# Fitting a nanobody to a glutaredoxin domain

A phenylalanine sits beside a proline, between two cysteines, in a glutaredoxin domain-containing protein from Euplotes crassus. That ring marks the site on our target, and the binder facing it is a 117-residue nanobody.

Target sequence: MGCTFSQDSSGSPSKGMMKSSVDELIDTNPVMIFSKSYCPFCNKAKQLLSKLNVRYKSIELDQVREGTRMQSLLRAKSGQSTVPNIYINKQHIGGSDDLERKFHTKELHALLDQAGVSHS

Starting nanobody: QVQLQESGGGLVQPGGSLRLSCAASGSISSLDWMGWYRQAPGKQRELVAAISSRGSTAYADSVKGRFTISRDNAKNTVYLQMNSLKPEDTAVYYCTAGDFDTNKQYWGQGTQVTVSS

Modelled complex:
């Protein structure tokens, strides 16, 4: 996990003084996929990026202790309640359909270039 | 609780066609996707096709161009049209559905598809 945050003595984050685990993952990973292990559309998105030789970080929300909380934070941050939930260069891309569309319009290549991410 | 009931399997010659159906019942309003997995003897279960509640599709590379997944929302039913069948398509086909809110994946009992002369 690439998430870091501080907590007060009660173990609760102080309001306004702390990045969420979601914010940290997005800030530290140029290509970030929030995923669920059983979701075929998550696999579809990952396969597209792998085909382009793009390095990405993913986290399986159904397999981590904080998964439900992270899903709620993602919903609040992005307006998207579904997976995959994809960020590139700290920008919300959307889901599998949005990634595919950006690939076919060549927007994905431009986003990856702007992010300094190697791709084919 | 969601129940999935498959139908349409059988024996077919190479090059033939079959149409699988899967009817969903129970607490189905929260399902985010439905689809088909298959398992051949001695192999792991693999994705065949999936369709989301918004109509987006995903296919295994091995079936692209030959299989088509579709849905009938009024009947809560998904279909898998399988054309140009090959012996390699022989497997038990399982209907499956996923619900992101409960993190549950549901499975049917499976229907046998056998492609043989």
């Amino acid at each position: 996990m690439g998430c870091t945050f501080s907590q007060d003595s009660s173990g609760s984050p102080s309001k306004g003084m702390m990045k969420s685990s979601v914010d940290e993952l997005i800030d530290t990973n140029p290509v970030m996929i929030f995923s669920k292990s059983y979701c075929p559309f998550c696999n579809k998105a990952k396969q597209l990026l792998s085909k382009l030789n793009v390095r990405y970080k993913s986290i399986e929300l159904d397999q981590v202790r904080e998964g439900t909380r992270m899903q709620s934070l993602l919903r609040a941050k992005s307006g998207q309640s579904t997976v995959p939930n994809i960020y590139i260069n700290k920008q919300h891309i959307g889901g599998s359909d949005d990634l595919e569309r950006k690939f076919h319009t060549k927007e994905l290549h431009a986003l990856l270039d702007q992010a300094g991410v190697s791709h084919s | 609780q969601v129940q999935l009931q498959e139908s349409g399997g059988g024996l077919v010659q190479p090059g033939g066609s079959l149409r699988l159906s899967c009817a969903a019942s129970g607490s189905i309003s929260s399902l985010d996707w439905m689809g088909w997995y298959r398992q051949a003897p001695g192999k792991q279960r693999e994705l065949v096709a999936a369709i989301s509640s918004r109509g987006s599709t995903a296919y295994a590379d091995s079936v692209k161009g030959r299989f088509t997944i579709s849905r009938d929302n009024a009947k809560n039913t998904v279909y898998l049209q399988m054309n140009s069948l090959k012996p390699e398509d022989t497997a038990v086909y399982y209907c499956t559905a996923g619900d992101f809110d409960t993190n549950k994946q549901y499975w049917g009992q499976g229907t046998q598809v056998t492609v043989s002369s």

All structures and outcomes here are computed, and none has been measured. Each variant is built from the best design so far, called the template, and compared with it. Numbering runs sequentially along each chain rather than following an antibody scheme. Changes are always in the binder, whose binding loops are CDR1, CDR2 and CDR3.

## 1. Positions 52, 58 and 99

In CDR2, S52 and A58 rest against target F41, while D99 in CDR3 makes a backbone hydrogen bond with target Y38. Do S to E at position 52, A to G at 58 and D to N at 99 tighten or loosen binding?

Prediction: They loosen it greatly. No reliable bound structure emerges, and the three effects cannot be separated.

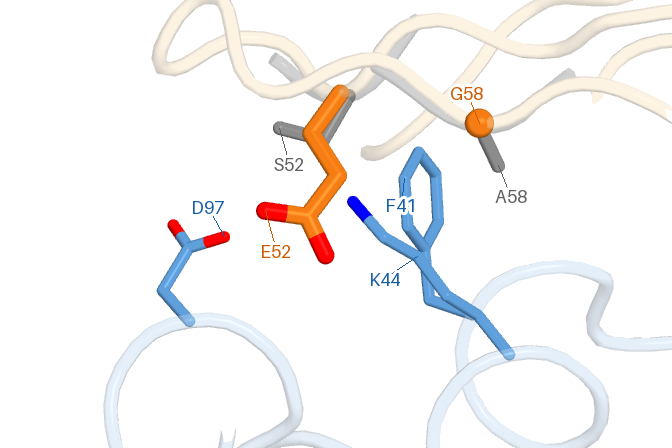
S to E at 52 and A to G at 58 (old side chains gray, new orange), with target F41, K44 and D97 (blue). Here and below, any dashes link polar atoms that lie close in one sampled model; the description keeps to bonds found in a majority of the models.

## 2. Positions 52, 56 and 58

Also in CDR2, S56 hydrogen-bonds to target D97. How does a variant with S to T at position 52, S to G at 56 and A to D at 58 compare with the template?

Prediction: It binds far more weakly, with no dependable placement to show which change is responsible.

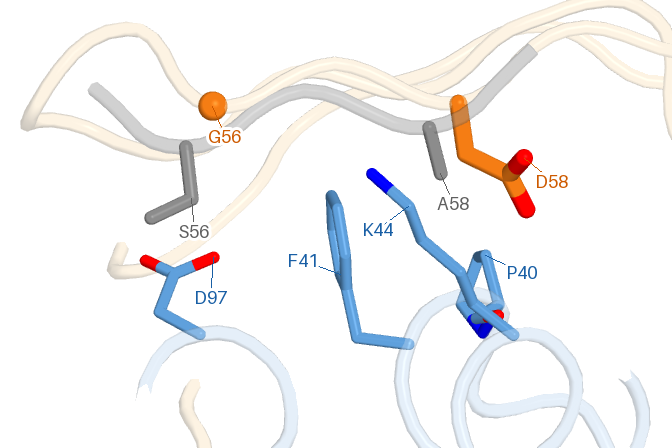
A to D at 58 and S to G at 56, with target P40, F41, K44 and D97.

## 3. Position 58

True or false: A to D at position 58 alone, replacing the methyl group against target F41, boosts affinity?

Prediction: False; affinity stays about level, and the template stands. D58 meets target K44 instead, while binder F100 loses target Y38 and V83. The gain and losses may cancel.

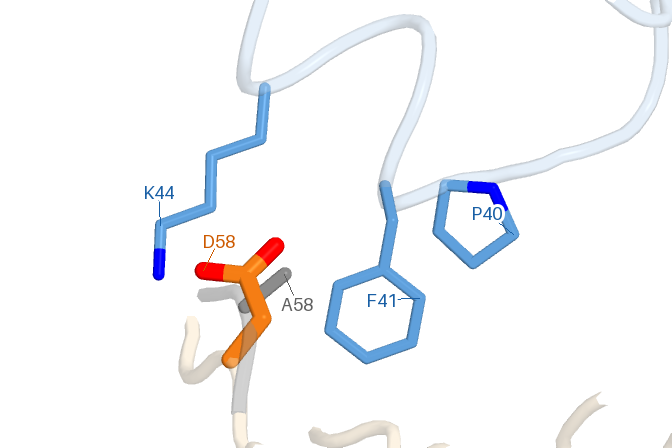
A to D at 58, with target P40, F41 and K44.

## 4. Position 52

Binder S52 touches target F41. After S to V at position 52, how well does the nanobody bind?

Prediction: Probably far less well, and its placement is uncertain. Valine branches close to the backbone and lacks a polar group, either of which may suit this spot poorly.

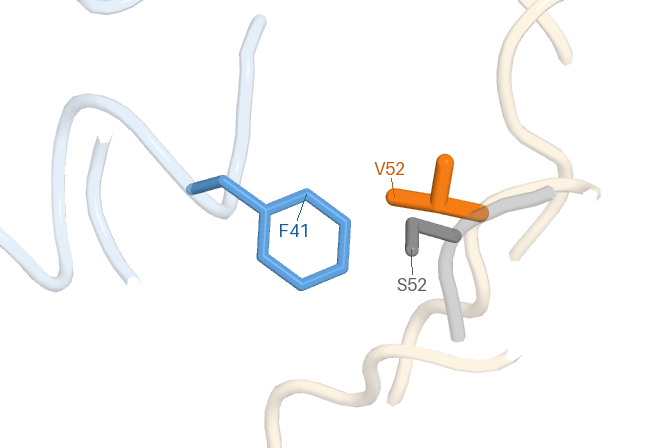
S to V at 52, beside target F41.

## 5. Position 50

A50 in CDR2 nestles against target P40 and F41. Does A to M at position 50 make binding tighter or looser?

Prediction: Much looser. No convincing complex forms, perhaps because methionine overfills a space that fits a methyl group.

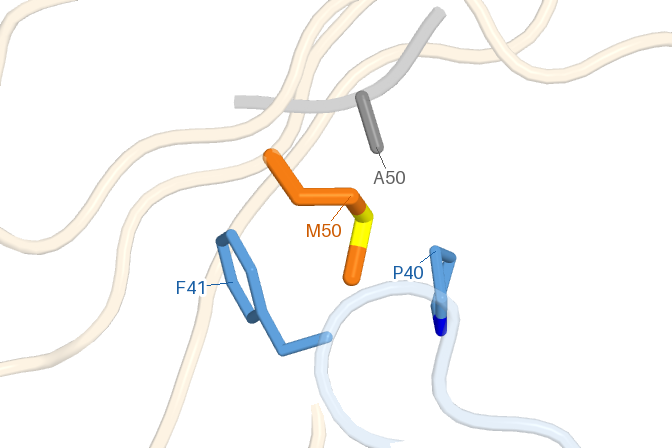
A to M at 50, with target P40 and F41.

## 6. Positions 50, 57 and 103

Beyond A50's contacts, binder T57 shares a backbone hydrogen bond with target K44, and N103 in CDR3 hydrogen-bonds to target K36 and Y38. How do A to F at position 50, T to Q at 57 and N to W at 103 affect binding?

Prediction: It becomes far weaker, without a trustworthy structure. Crowding by the large rings is plausible, but neither is tested alone.

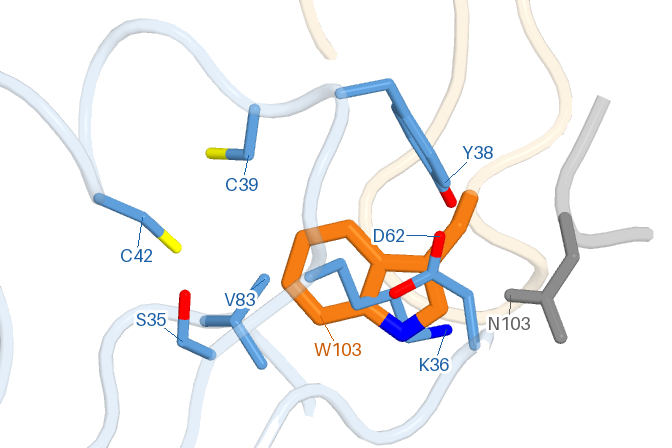
N to W at 103, laid onto the template's pose near target K36, Y38 and D62.

## 7. Position 99

Binder D99 has a backbone hydrogen bond with target Y38. True or false: D to E at position 99 raises affinity?

Prediction: False; it holds roughly steady, so D99 stays. The bond survives, and a backbone contact probably depends little on side-chain length.

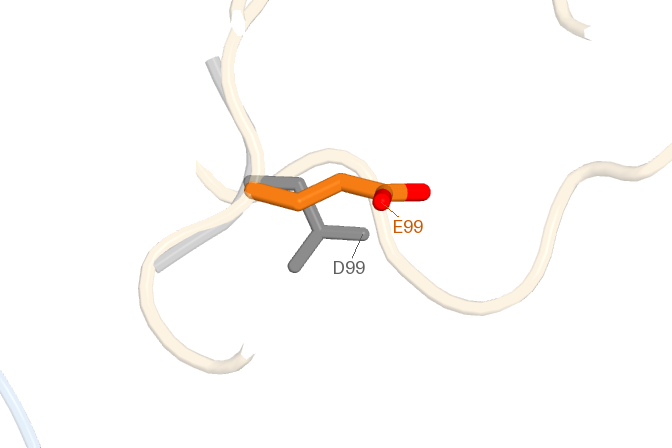
D to E at 99, with no target residue near enough to draw.

## 8. Position 52

After S to N at position 52, where serine meets target F41, how well does the nanobody bind?

Prediction: Probably better, and this variant becomes the template. N52 keeps the F41 contact and hydrogen-bonds to target D97, while binder R54 gains a salt bridge with target D98. The amide seems to reach a partner that serine cannot.

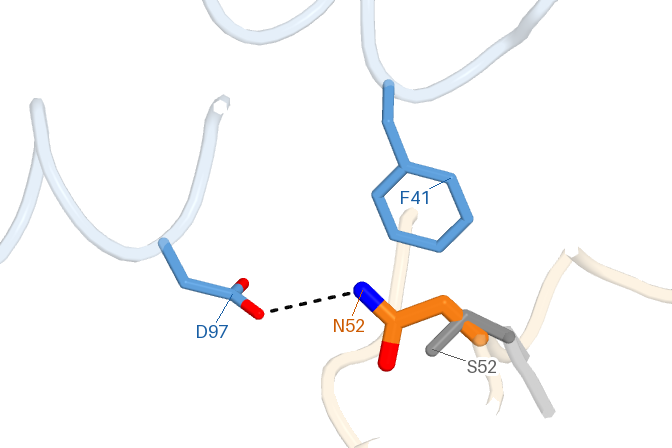
S to N at 52, with target F41 and D97.

## 9. Position 33

W33 in CDR1 lies across target Y38, C39, P40 and F41. Is binding tighter or looser with W to L at position 33?

Prediction: Far looser, with no settled binding geometry. Leucine is hydrophobic but probably lacks the broad, flat face needed to cover this stretch.

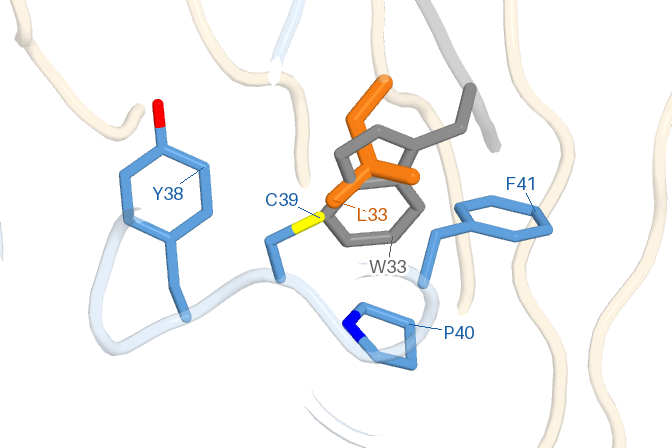
W to L at 33, with target Y38 through F41.

## 10. Position 58

Binder A58 still touches target F41. With N52 in place, what does A to D at position 58 do?

Prediction: The variant binds much as the template does and is not kept. D58 trades target F41 for K44, apparently an even exchange.

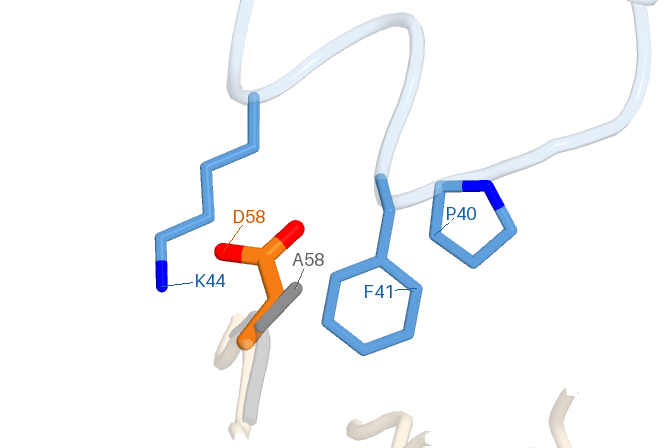
A to D at 58, near target P40, F41 and K44.

## 11. Position 33

True or false: W to A at position 33, removing the rings that span target Y38 through F41, boosts affinity?

Prediction: False; affinity drops sharply. A33 reaches only target F41, and binder R54 loses its salt bridge. As with leucine, the missing aromatic surface is the likely cause.

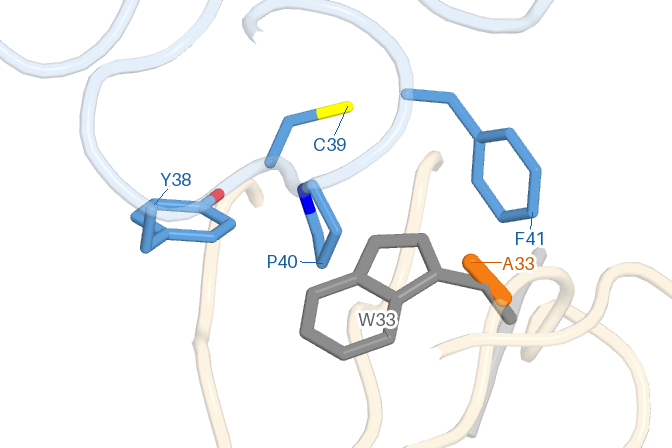
W to A at 33, with target Y38 through F41.

## 12. Positions 56, 58 and 105

Binder S56 bonds to target D97, A58 touches target F41, and Q105 in CDR3 leans on target Y38. After S to G at position 56, A to D at 58 and Q to L at 105, how good is binding?

Prediction: Probably better, and all three changes enter the template. G56 only grazes the target, D58 contacts both target F41 and K44, and L105 stays against Y38. Binder D32, F100 and N103 gain contacts with target V83, Q71 and Y38, respectively. Glycine may relax its loop and leucine may suit the tyrosine ring, but no single change earns the credit.

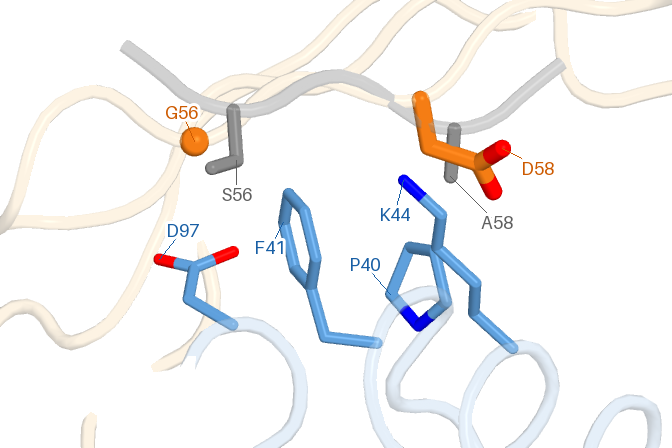
A to D at 58 and S to G at 56, near target P40, F41, K44 and D97.

## 13. Position 56

Binder G56 just brushes target F41 and D97. Does G to D at position 56 tighten or loosen binding?

Prediction: It loosens it. D56 forms a salt bridge with target K44 but sits near the negative target D97, and repulsion probably outweighs the gain. The links from binder D32 to target V83 and binder D101 to target R75 also vanish.

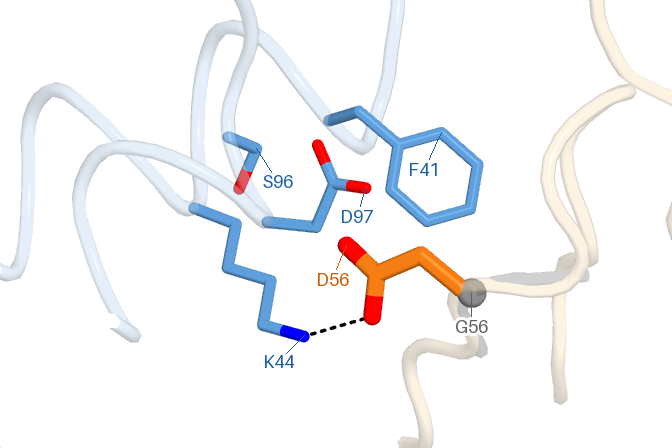
G to D at 56, with target F41, K44, S96 and D97.

## 14. Positions 32, 52 and 100

D32 in CDR1 hydrogen-bonds to the backbone of target V83, and binder N52 bonds to target D97. F100 in CDR3 sits among target K36, Q71 and S81 through V83. How does the nanobody fare with D to L at position 32, N to L at 52 and F to Y at 100?

Prediction: It binds far more weakly. L32 and Y100 retain only target T82, and L52 only target F41. Leucine side chains cannot hydrogen-bond, which may contribute, though the changes are not isolated.

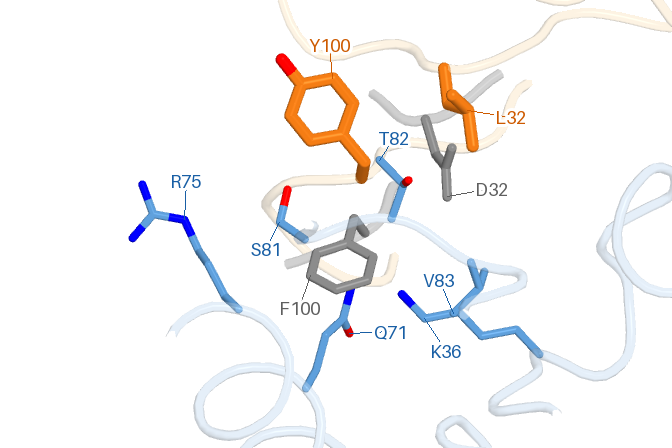
F to Y at 100 and D to L at 32, near target K36, Q71, T82 and V83.

## 15. Position 51

I51 in CDR2 hardly reaches target F41. True or false: I to T at position 51 increases affinity?

Prediction: False; affinity falls steeply. T51 makes equally little contact, which does not explain the result. Elsewhere, binder T102 gains a backbone bond to target K36, but D32 and F100 both lose target V83. Isoleucine may support the nanobody's own shape.

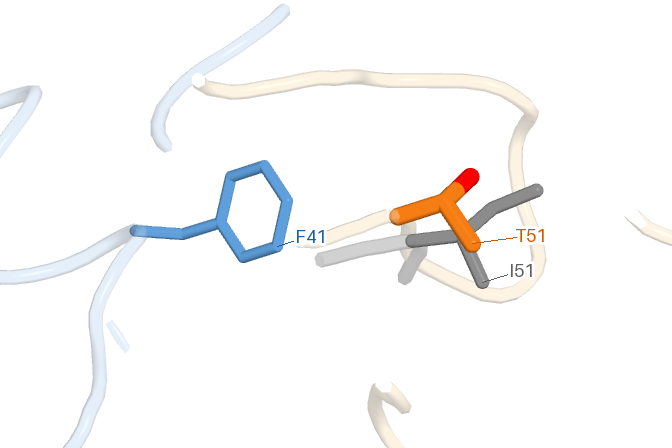
I to T at 51, beside target F41.

## 16. Position 33

In this template, W33 covers target C39, P40 and F41. After W to F at position 33, how well does the nanobody bind?

Prediction: Probably better, making this the new template. F33 covers those three plus target Y38. Binder F100 gains target Y38 and C39 while easing away from Q71, and binder N103 adds a hydrogen bond to Y38. Binder D32 loses target T82 and V83. The smaller ring may preserve the flat face while letting CDR3 settle around the tyrosine.

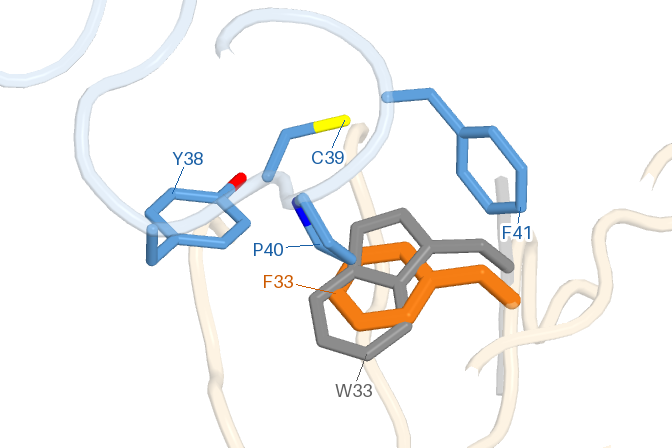
W to F at 33, with target Y38 through F41.

## 17. Position 105

Binder L105 rests on target Y38. Is binding tighter or looser with L to F at position 105?

Prediction: Much looser. F105 still touches Y38, but binder F100 exchanges target Y38 and C39 for S81, and binder N103 loses its bond to Y38. The added bulk probably displaces the loop.

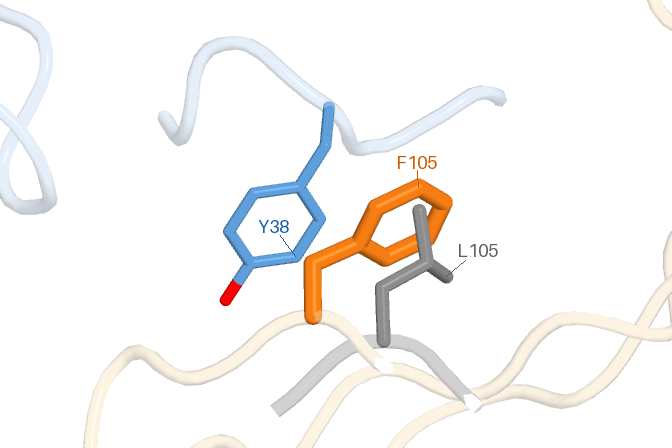
L to F at 105, beside target Y38.

## 18. Positions 51, 100 and 103

Binder I51 skims target F41, F100 fits against target Y38, C39, T82 and V83, and N103 hydrogen-bonds to target K36 and Y38. What follows from I to D at position 51, F to G at 100 and N to L at 103?

Prediction: Far weaker binding, with no credible complex. The added charge, the missing ring and the lost amide could each contribute.

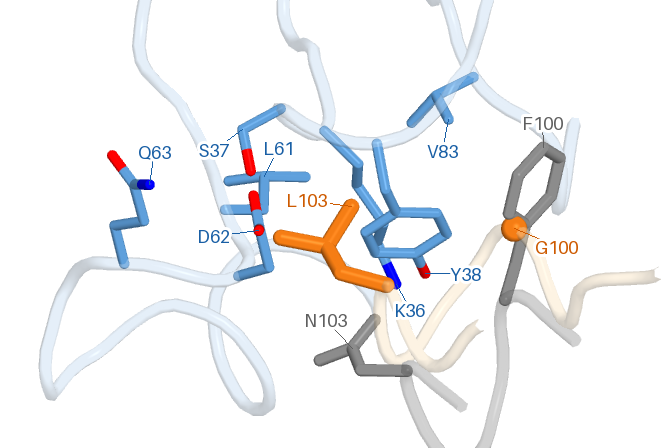
N to L at 103 and F to G at 100, laid onto the template's pose near target K36, Y38, D62 and V83.

## What this target wants

The best design is variant 16, predicted to bind far better than the start. It carries F33, N52, G56, D58 and L105.

Final sequence: QVQLQESGGGLVQPGGSLRLSCAASGSISSLDFMGWYRQAPGKQRELVAAINSRGGTDYADSVKGRFTISRDNAKNTVYLQMNSLKPEDTAVYYCTAGDFDTNKLYWGQGTQVTVSS

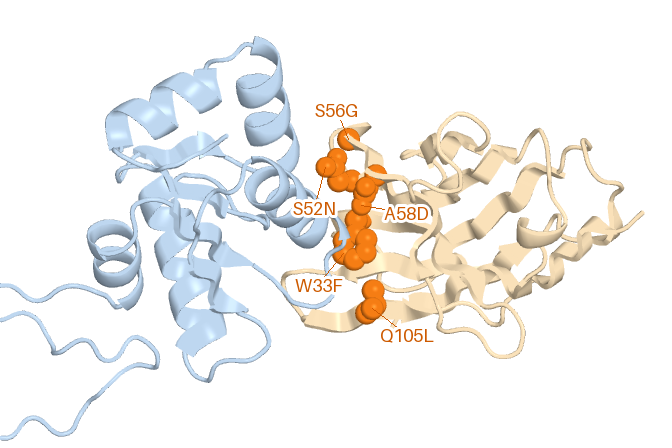
The final complex, with the target pale blue, the binder pale orange and changed side chains as orange spheres.

The predictions favor close cover of target Y38 through F41. On the binder, that means an aromatic ring at 33, preferably phenylalanine, and a small alanine at 50, with framework L47 against target P40. Asparagine at 52 touches target F41 while bonding to D97.

In CDR3, the modelled interface relies on F100 for hydrophobic contact, N103 for hydrogen bonds and D101 for a salt bridge with target R75, though none is changed alone. G56, D58 and L105 are favored as a group, and I51 is worth keeping despite its slight contact.

The predictions argue against leucine or alanine at 33, bulk at 50, threonine at 51, valine at 52, a negative charge at 56 and phenylalanine at 105.